# Shaping a nanobody against a YdhG-like domain-containing protein

The starting design is a nanobody that sits across several strands and adjoining loops of its target, a YdhG-like domain-containing protein.

Target: MRKVILESDPDLTEEWKWNSAVWTRSGLVCSAGAFKDHVKVNFFNGASLEDPKGLFNAGLDAKKTRAIDFSERDNIDGSALKDLVRAAVAHNLSAGKKK

Starting nanobody: QVKLEESGGGLVQAGGSLRLSCAASGRTDDIDQIGWFRQTPGKERELVAAIDYVLDGIHYADSVKGRFTISRDNAKSTVYLQMNSLKPEDTAVYYCAALELELDVEYWGPGTQVTVSS

Numbering runs sequentially along each chain, without an antibody scheme, and residues belong to the binder unless marked as the target's. Q33, F37, L47, A50, A97 and L99 surround target W18, and E106 hydrogen-bonds to it. CDR2 lies along the strands around target K40, while CDR3 covers target K17, V22, L28 and F44.

All structures and binding outcomes here are computed predictions, not measurements. Each variant is made from the running best, initially the starting design.

## 1. V54N+G57I

What does V54N+G57I do in CDR2?

Result: Computed binding drops sharply. V54 originally rests against target N42 and F44, while G57 grazes target F35. The variant cannot be placed reliably, leaving the effects of added polarity and bulk unresolved.

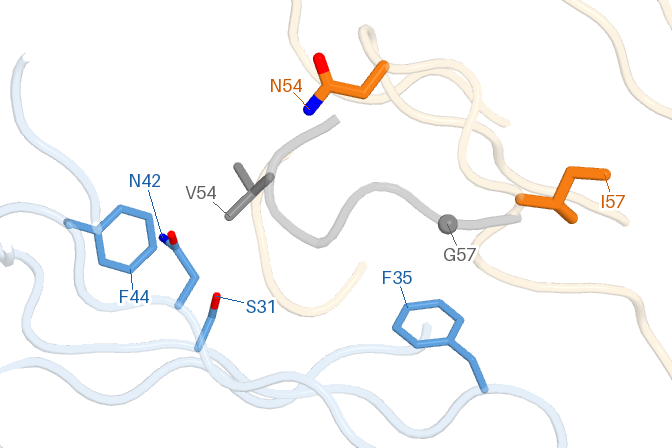
V54N+G57I is overlaid on the earlier pose, with old side chains gray, new ones orange, and target S31, F35, N42 and F44 blue. Only one of the repeated predictions is pictured each time, with dashes for its possible hydrogen bonds; the text goes by what most predictions agree on, which may be fewer bonds.

## 2. Q33A+G57I

How does G57I fare alongside Q33A in CDR1?

Result: This is a much poorer predicted binder. Alanine shortens a side chain lying against target W18, and isoleucine adds bulk near target F35. No dependable pose shows their new contacts.

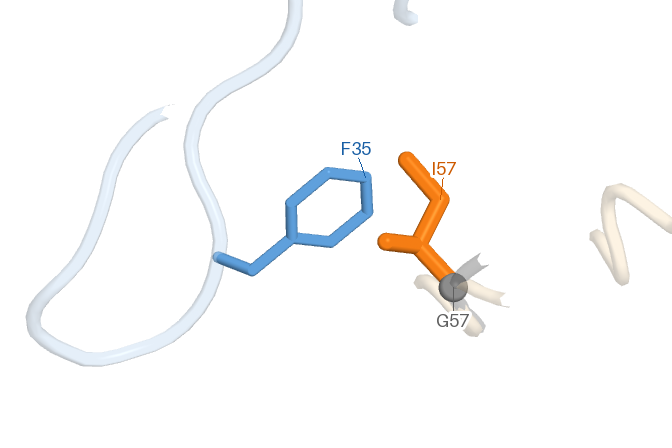
G57I is overlaid on the earlier pose beside target F35.

## 3. Q33A+V54N

What about Q33A+V54N, with G57 unchanged?

Result: Computed binding again falls steeply. The mutations might weaken packing on target W18 and F44, but the variant's placement is too uncertain to tell.

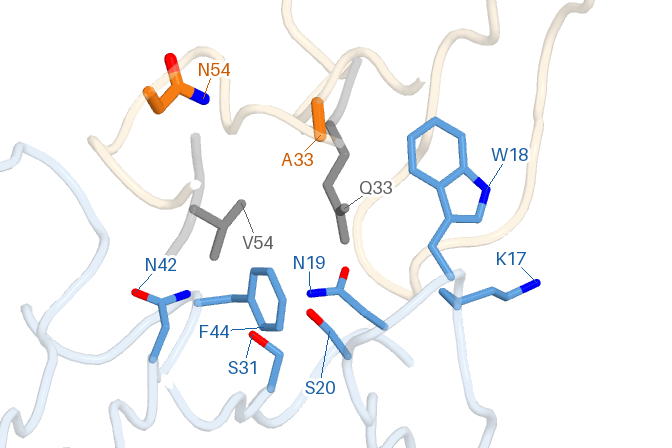
Q33A+V54N is overlaid on the earlier pose near target W18, N42 and F44.

## 4. G57I

What does G57I do alone?

Result: Computed binding goes down. Glycine's light touch on target F35 gives way to an uncertain pose. Isoleucine restricts the backbone more, which this version of CDR2 may tolerate poorly.

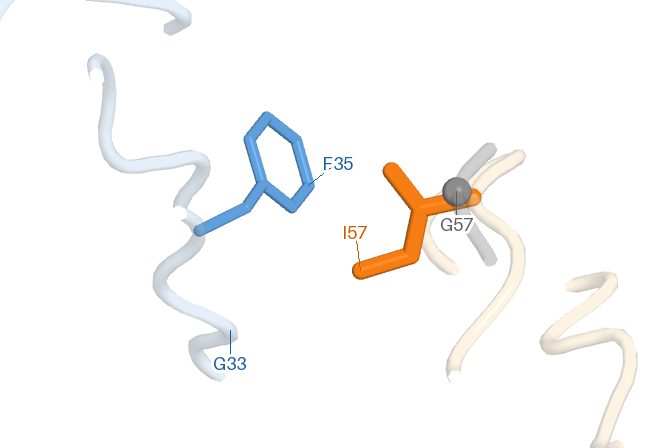
G57I appears beside target G33 and F35.

## 5. D104Y

How does CDR3 respond to D104Y?

Result: The variant is a far poorer predicted binder. D104 sits near the like-charged target E15 but forms a salt bridge with target K17. Neutral tyrosine yields no reliable pose, suggesting that the bridge may outweigh the repulsion.

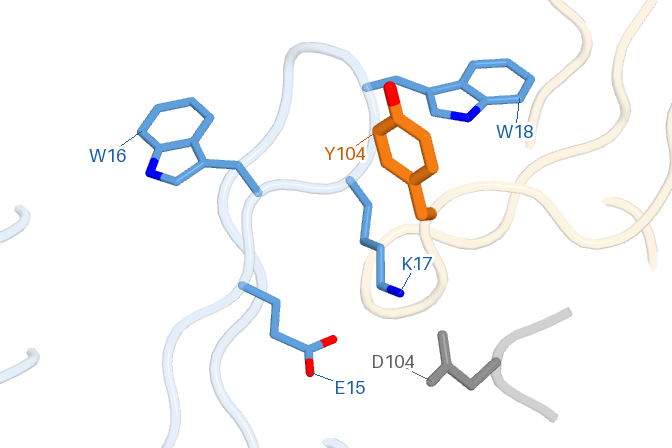
D104Y is overlaid on the earlier pose near target E15, K17 and W18.

## 6. Q33A+V54N+V105T

What happens when V105T in CDR3 joins Q33A+V54N?

Result: Computed binding goes up, and this becomes the running best. A33 still meets target W18, while N54 keeps target N42 but leaves F44. A50 loses its packing on target W18, and D52 its hydrogen bond to target S20.

Only V105T separates this from variant 3, so threonine makes the difference in this background. The contacts do not explain why, since neither V105 nor T105 steadily touches the target.

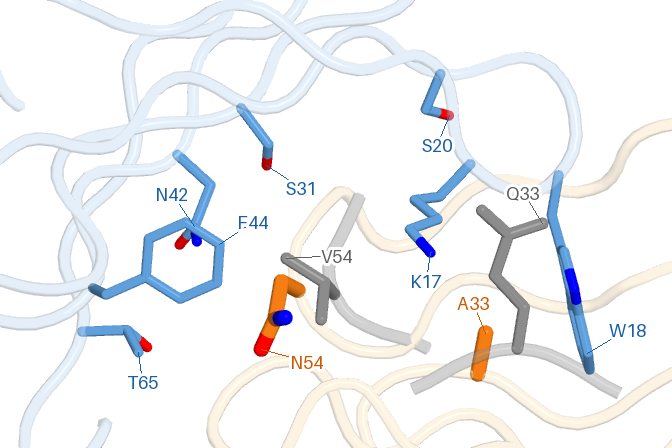
Q33A and V54N are shown with target W18, N42 and F44.

## 7. D32T+D56Y+G57Q

What follows from D32T+D56Y+G57Q, which removes two negative charges?

Result: It makes a poorer predicted binder. T32 loses a faint contact with target F44. Y56 keeps the backbone hydrogen bond to target K40 and reaches target G59 and A67. Q57 lies against target F35 and K40, but L55 loses its packing on the former and its backbone bond to the latter. The new contacts may come at L55's expense.

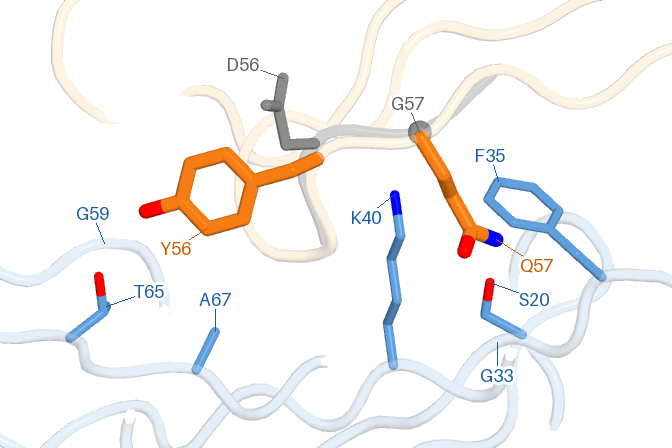
D56Y and G57Q are shown with target F35, K40, G59 and A67.

## 8. L101N

What is the effect of L101N in CDR3?

Result: Computed binding falls heavily. Leucine nestles among target K17, V22, L28 and F44, whereas the asparagine variant has no trustworthy pose. A polar amide probably suits this largely hydrophobic patch poorly.

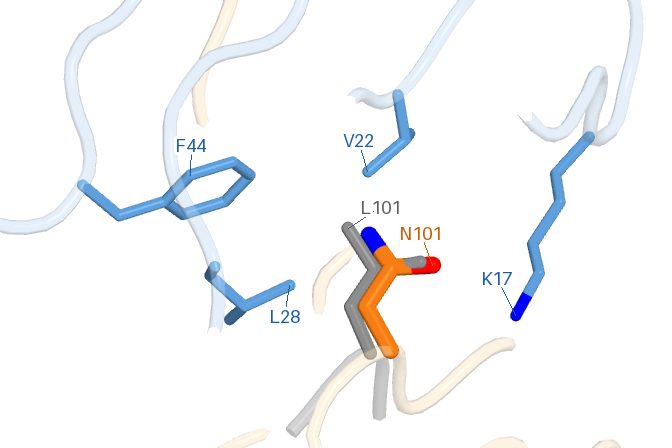
L101N appears among target K17, V22, L28 and F44.

## 9. A98S+D104Q

How does the CDR3 pair A98S+D104Q compare?

Result: It is a much poorer predicted binder. Position 98 only brushes target W18, before and after. Q104 grazes target E15 and cannot form the salt bridge to target K17, a plausible cause of the decline. D56's backbone bond to target K40 and E102's contact with target L28 also disappear.

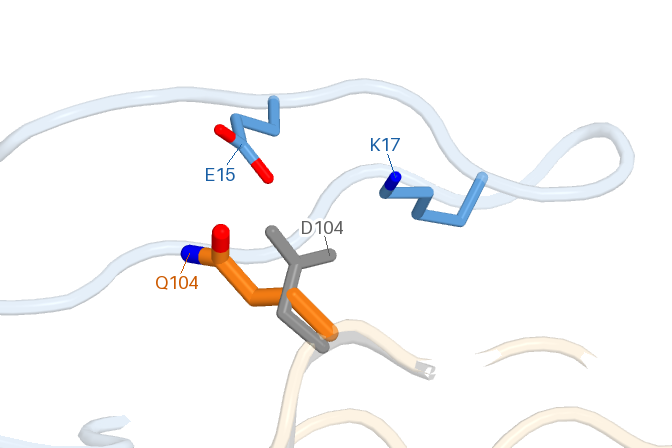
D104Q is shown beside target E15 and K17.

## 10. A97R+D104E

What does A97R+D104E do, given that position 104 stays acidic?

Result: Computed binding drops a long way, with no reliable pose. Arginine may crowd target W18 where A97 fits, or the longer glutamate may misalign the bridge to target K17. The two effects cannot be separated.

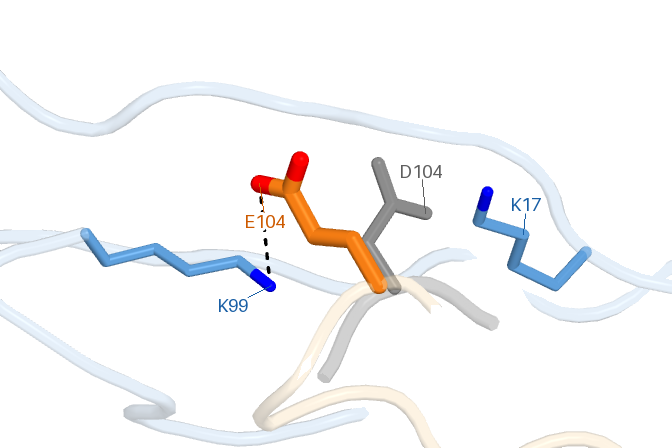
D104E is shown with target K17 and K99.

## 11. G57I

How does G57I fare with Q33A+V54N+V105T in place?

Result: It gives a better predicted binder and joins the running best. Where glycine only skims target F35, isoleucine covers target G33, F35 and K40, probably burying more nonpolar surface. L55 gives up target F35, and H59's hydrogen bond moves from target N19 to S20. The same mutation lowers computed binding in variant 4, so its value depends on the surrounding sequence.

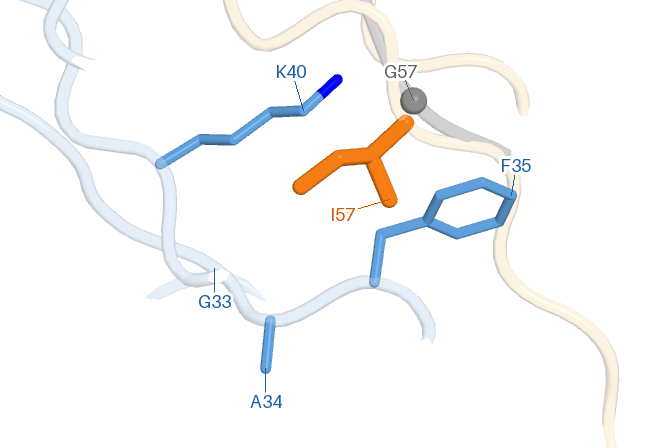
G57I appears with target G33, A34, F35 and K40.

## 12. G35N+I57Y+L101A

What happens when G35N+I57Y+L101A alters all three CDRs?

Result: Computed binding plunges, and the placement becomes uncertain. Asparagine adds bulk where G35 brushes target W18, and tyrosine replaces isoleucine against target F35. Alanine probably cannot span L101's hydrophobic patch, though any of the three could be responsible.

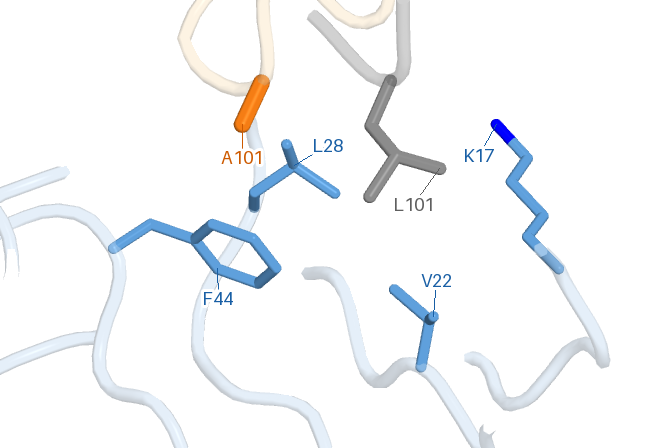
L101A is shown among target K17, V22, L28 and F44.

## 13. L55E+L101Y

What comes of replacing two interface leucines through L55E+L101Y?

Result: The variant is a far poorer predicted binder. Y101 retains leucine's partners, but E55 loses L55's packing on target A32, K40, V41 and N42 and its backbone bond to target K40. The pose shifts, and a new salt bridge from D56 to target K40 does not compensate. Charge at position 55 seems the likelier problem, though it is not tested alone.

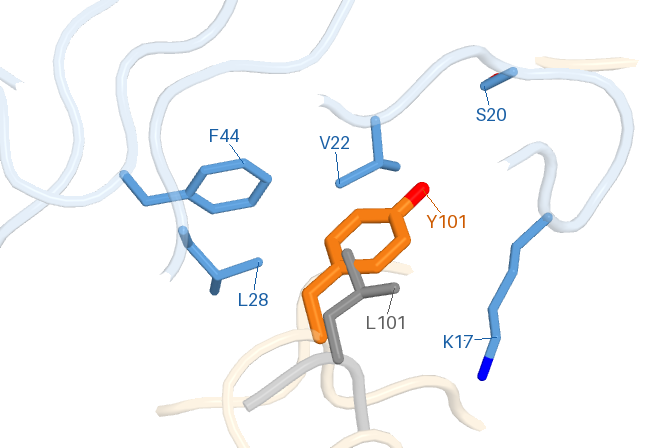
L101Y appears with target K17, V22, L28 and F44.

## 14. N54V+I57G+E100D

How does N54V+I57G+E100D, which restores two starting residues, perform?

Result: Computed binding goes down. V54 regains target F44, but G57 gives up isoleucine's packing on target G33, F35 and K40. Position 100 has no steady contact in either form. Losing I57 is a plausible cause, consistent with variant 11.

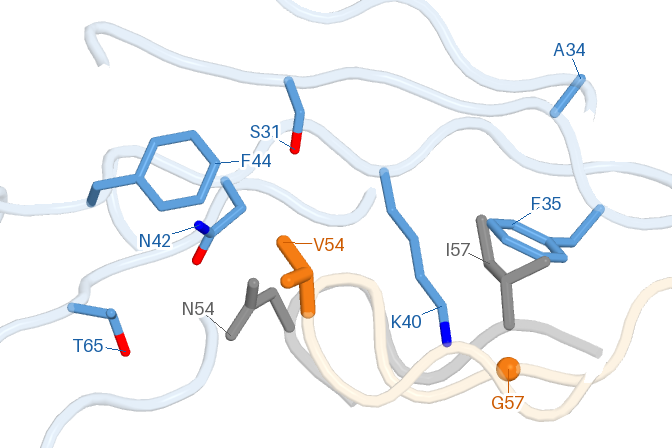
N54V and I57G are shown with target F35, K40, N42 and F44.

## 15. D52N+H59Y

What does D52N+H59Y do in CDR2?

Result: Computed binding rises, and both mutations enter the running best. N52, like D52, only grazes target S20. Y59 stays against target N19 but lacks histidine's hydrogen bond to target S20. I57 gains target A34, while L47 loses target N19 and A50 loses target W18. These mixed changes neither clearly explain the gain nor single out one mutation.

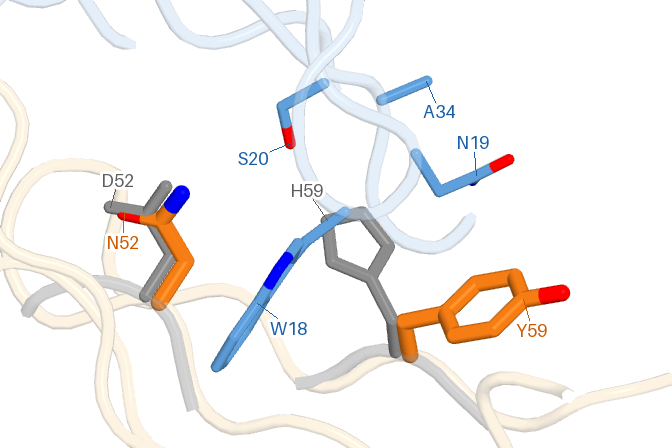
D52N+H59Y appears near target W18, N19, S20 and A34.

## 16. Y59N+A98R+E106L

What is the effect of Y59N+A98R+E106L?

Result: This is a much poorer predicted binder. N59 keeps target N19 and hydrogen-bonds to the backbone of target W18, a residue that R98, like alanine, scarcely contacts. L106 replaces E106's hydrogen bond to that tryptophan with packing. D56 trades its backbone bond to target K40 for a salt bridge, while L55 loses target V41 and I57 loses target A34. The lost bonds and looser CDR2 packing may both contribute.

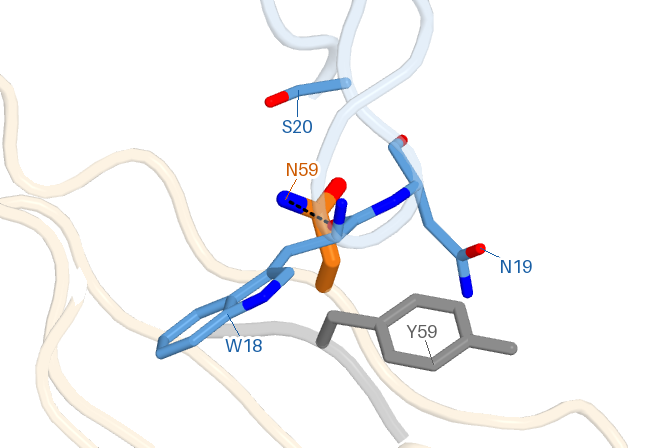
Y59N is shown beside target W18, N19 and S20.

## The overall best design

Variant 15, carrying Q33A+D52N+V54N+G57I+H59Y+V105T, is a far better predicted binder than the start. Its interface is modelled with moderate confidence.

Final nanobody: QVKLEESGGGLVQAGGSLRLSCAASGRTDDIDAIGWFRQTPGKERELVAAINYNLDIIYYADSVKGRFTISRDNAKSTVYLQMNSLKPEDTAVYYCAALELELDTEYWGPGTQVTVSS

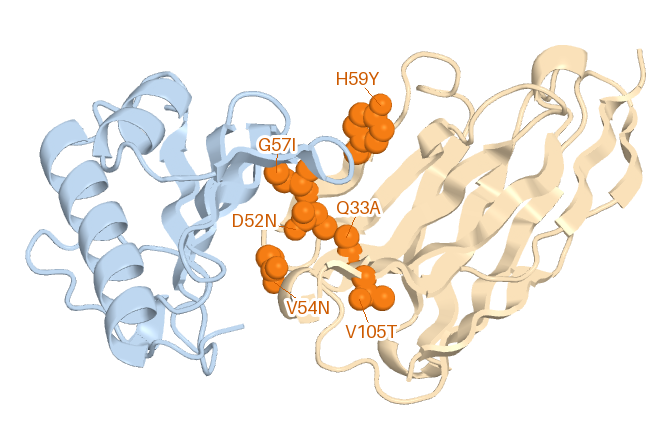
The final complex shows the target in pale blue and the binder in pale orange, with side chains changed from the start as orange spheres.

## What this target wants

The predictions favor a largely nonpolar pocket around target W18, built from small A33 and A97 and larger F37, L47 and L99, with E106 supplying a hydrogen bond. Along the strands, they favor aliphatic side chains: L55 and I57 beside target K40, and L101 on the patch containing target V22 and F44. D104 provides a short acidic partner for target K17, and D56 a backbone bond to target K40.

Polar N52 and N54 and aromatic Y59 are favored only as parts of combinations. T105 helps alongside A33 and N54 without steady target contact, and I57 helps once those three are present.

The predictions argue against asparagine at 101 and tyrosine at 104. Less directly, combined mutations caution against shrinking L101, charging position 55, otherwise replacing D104, or putting arginine beside target W18.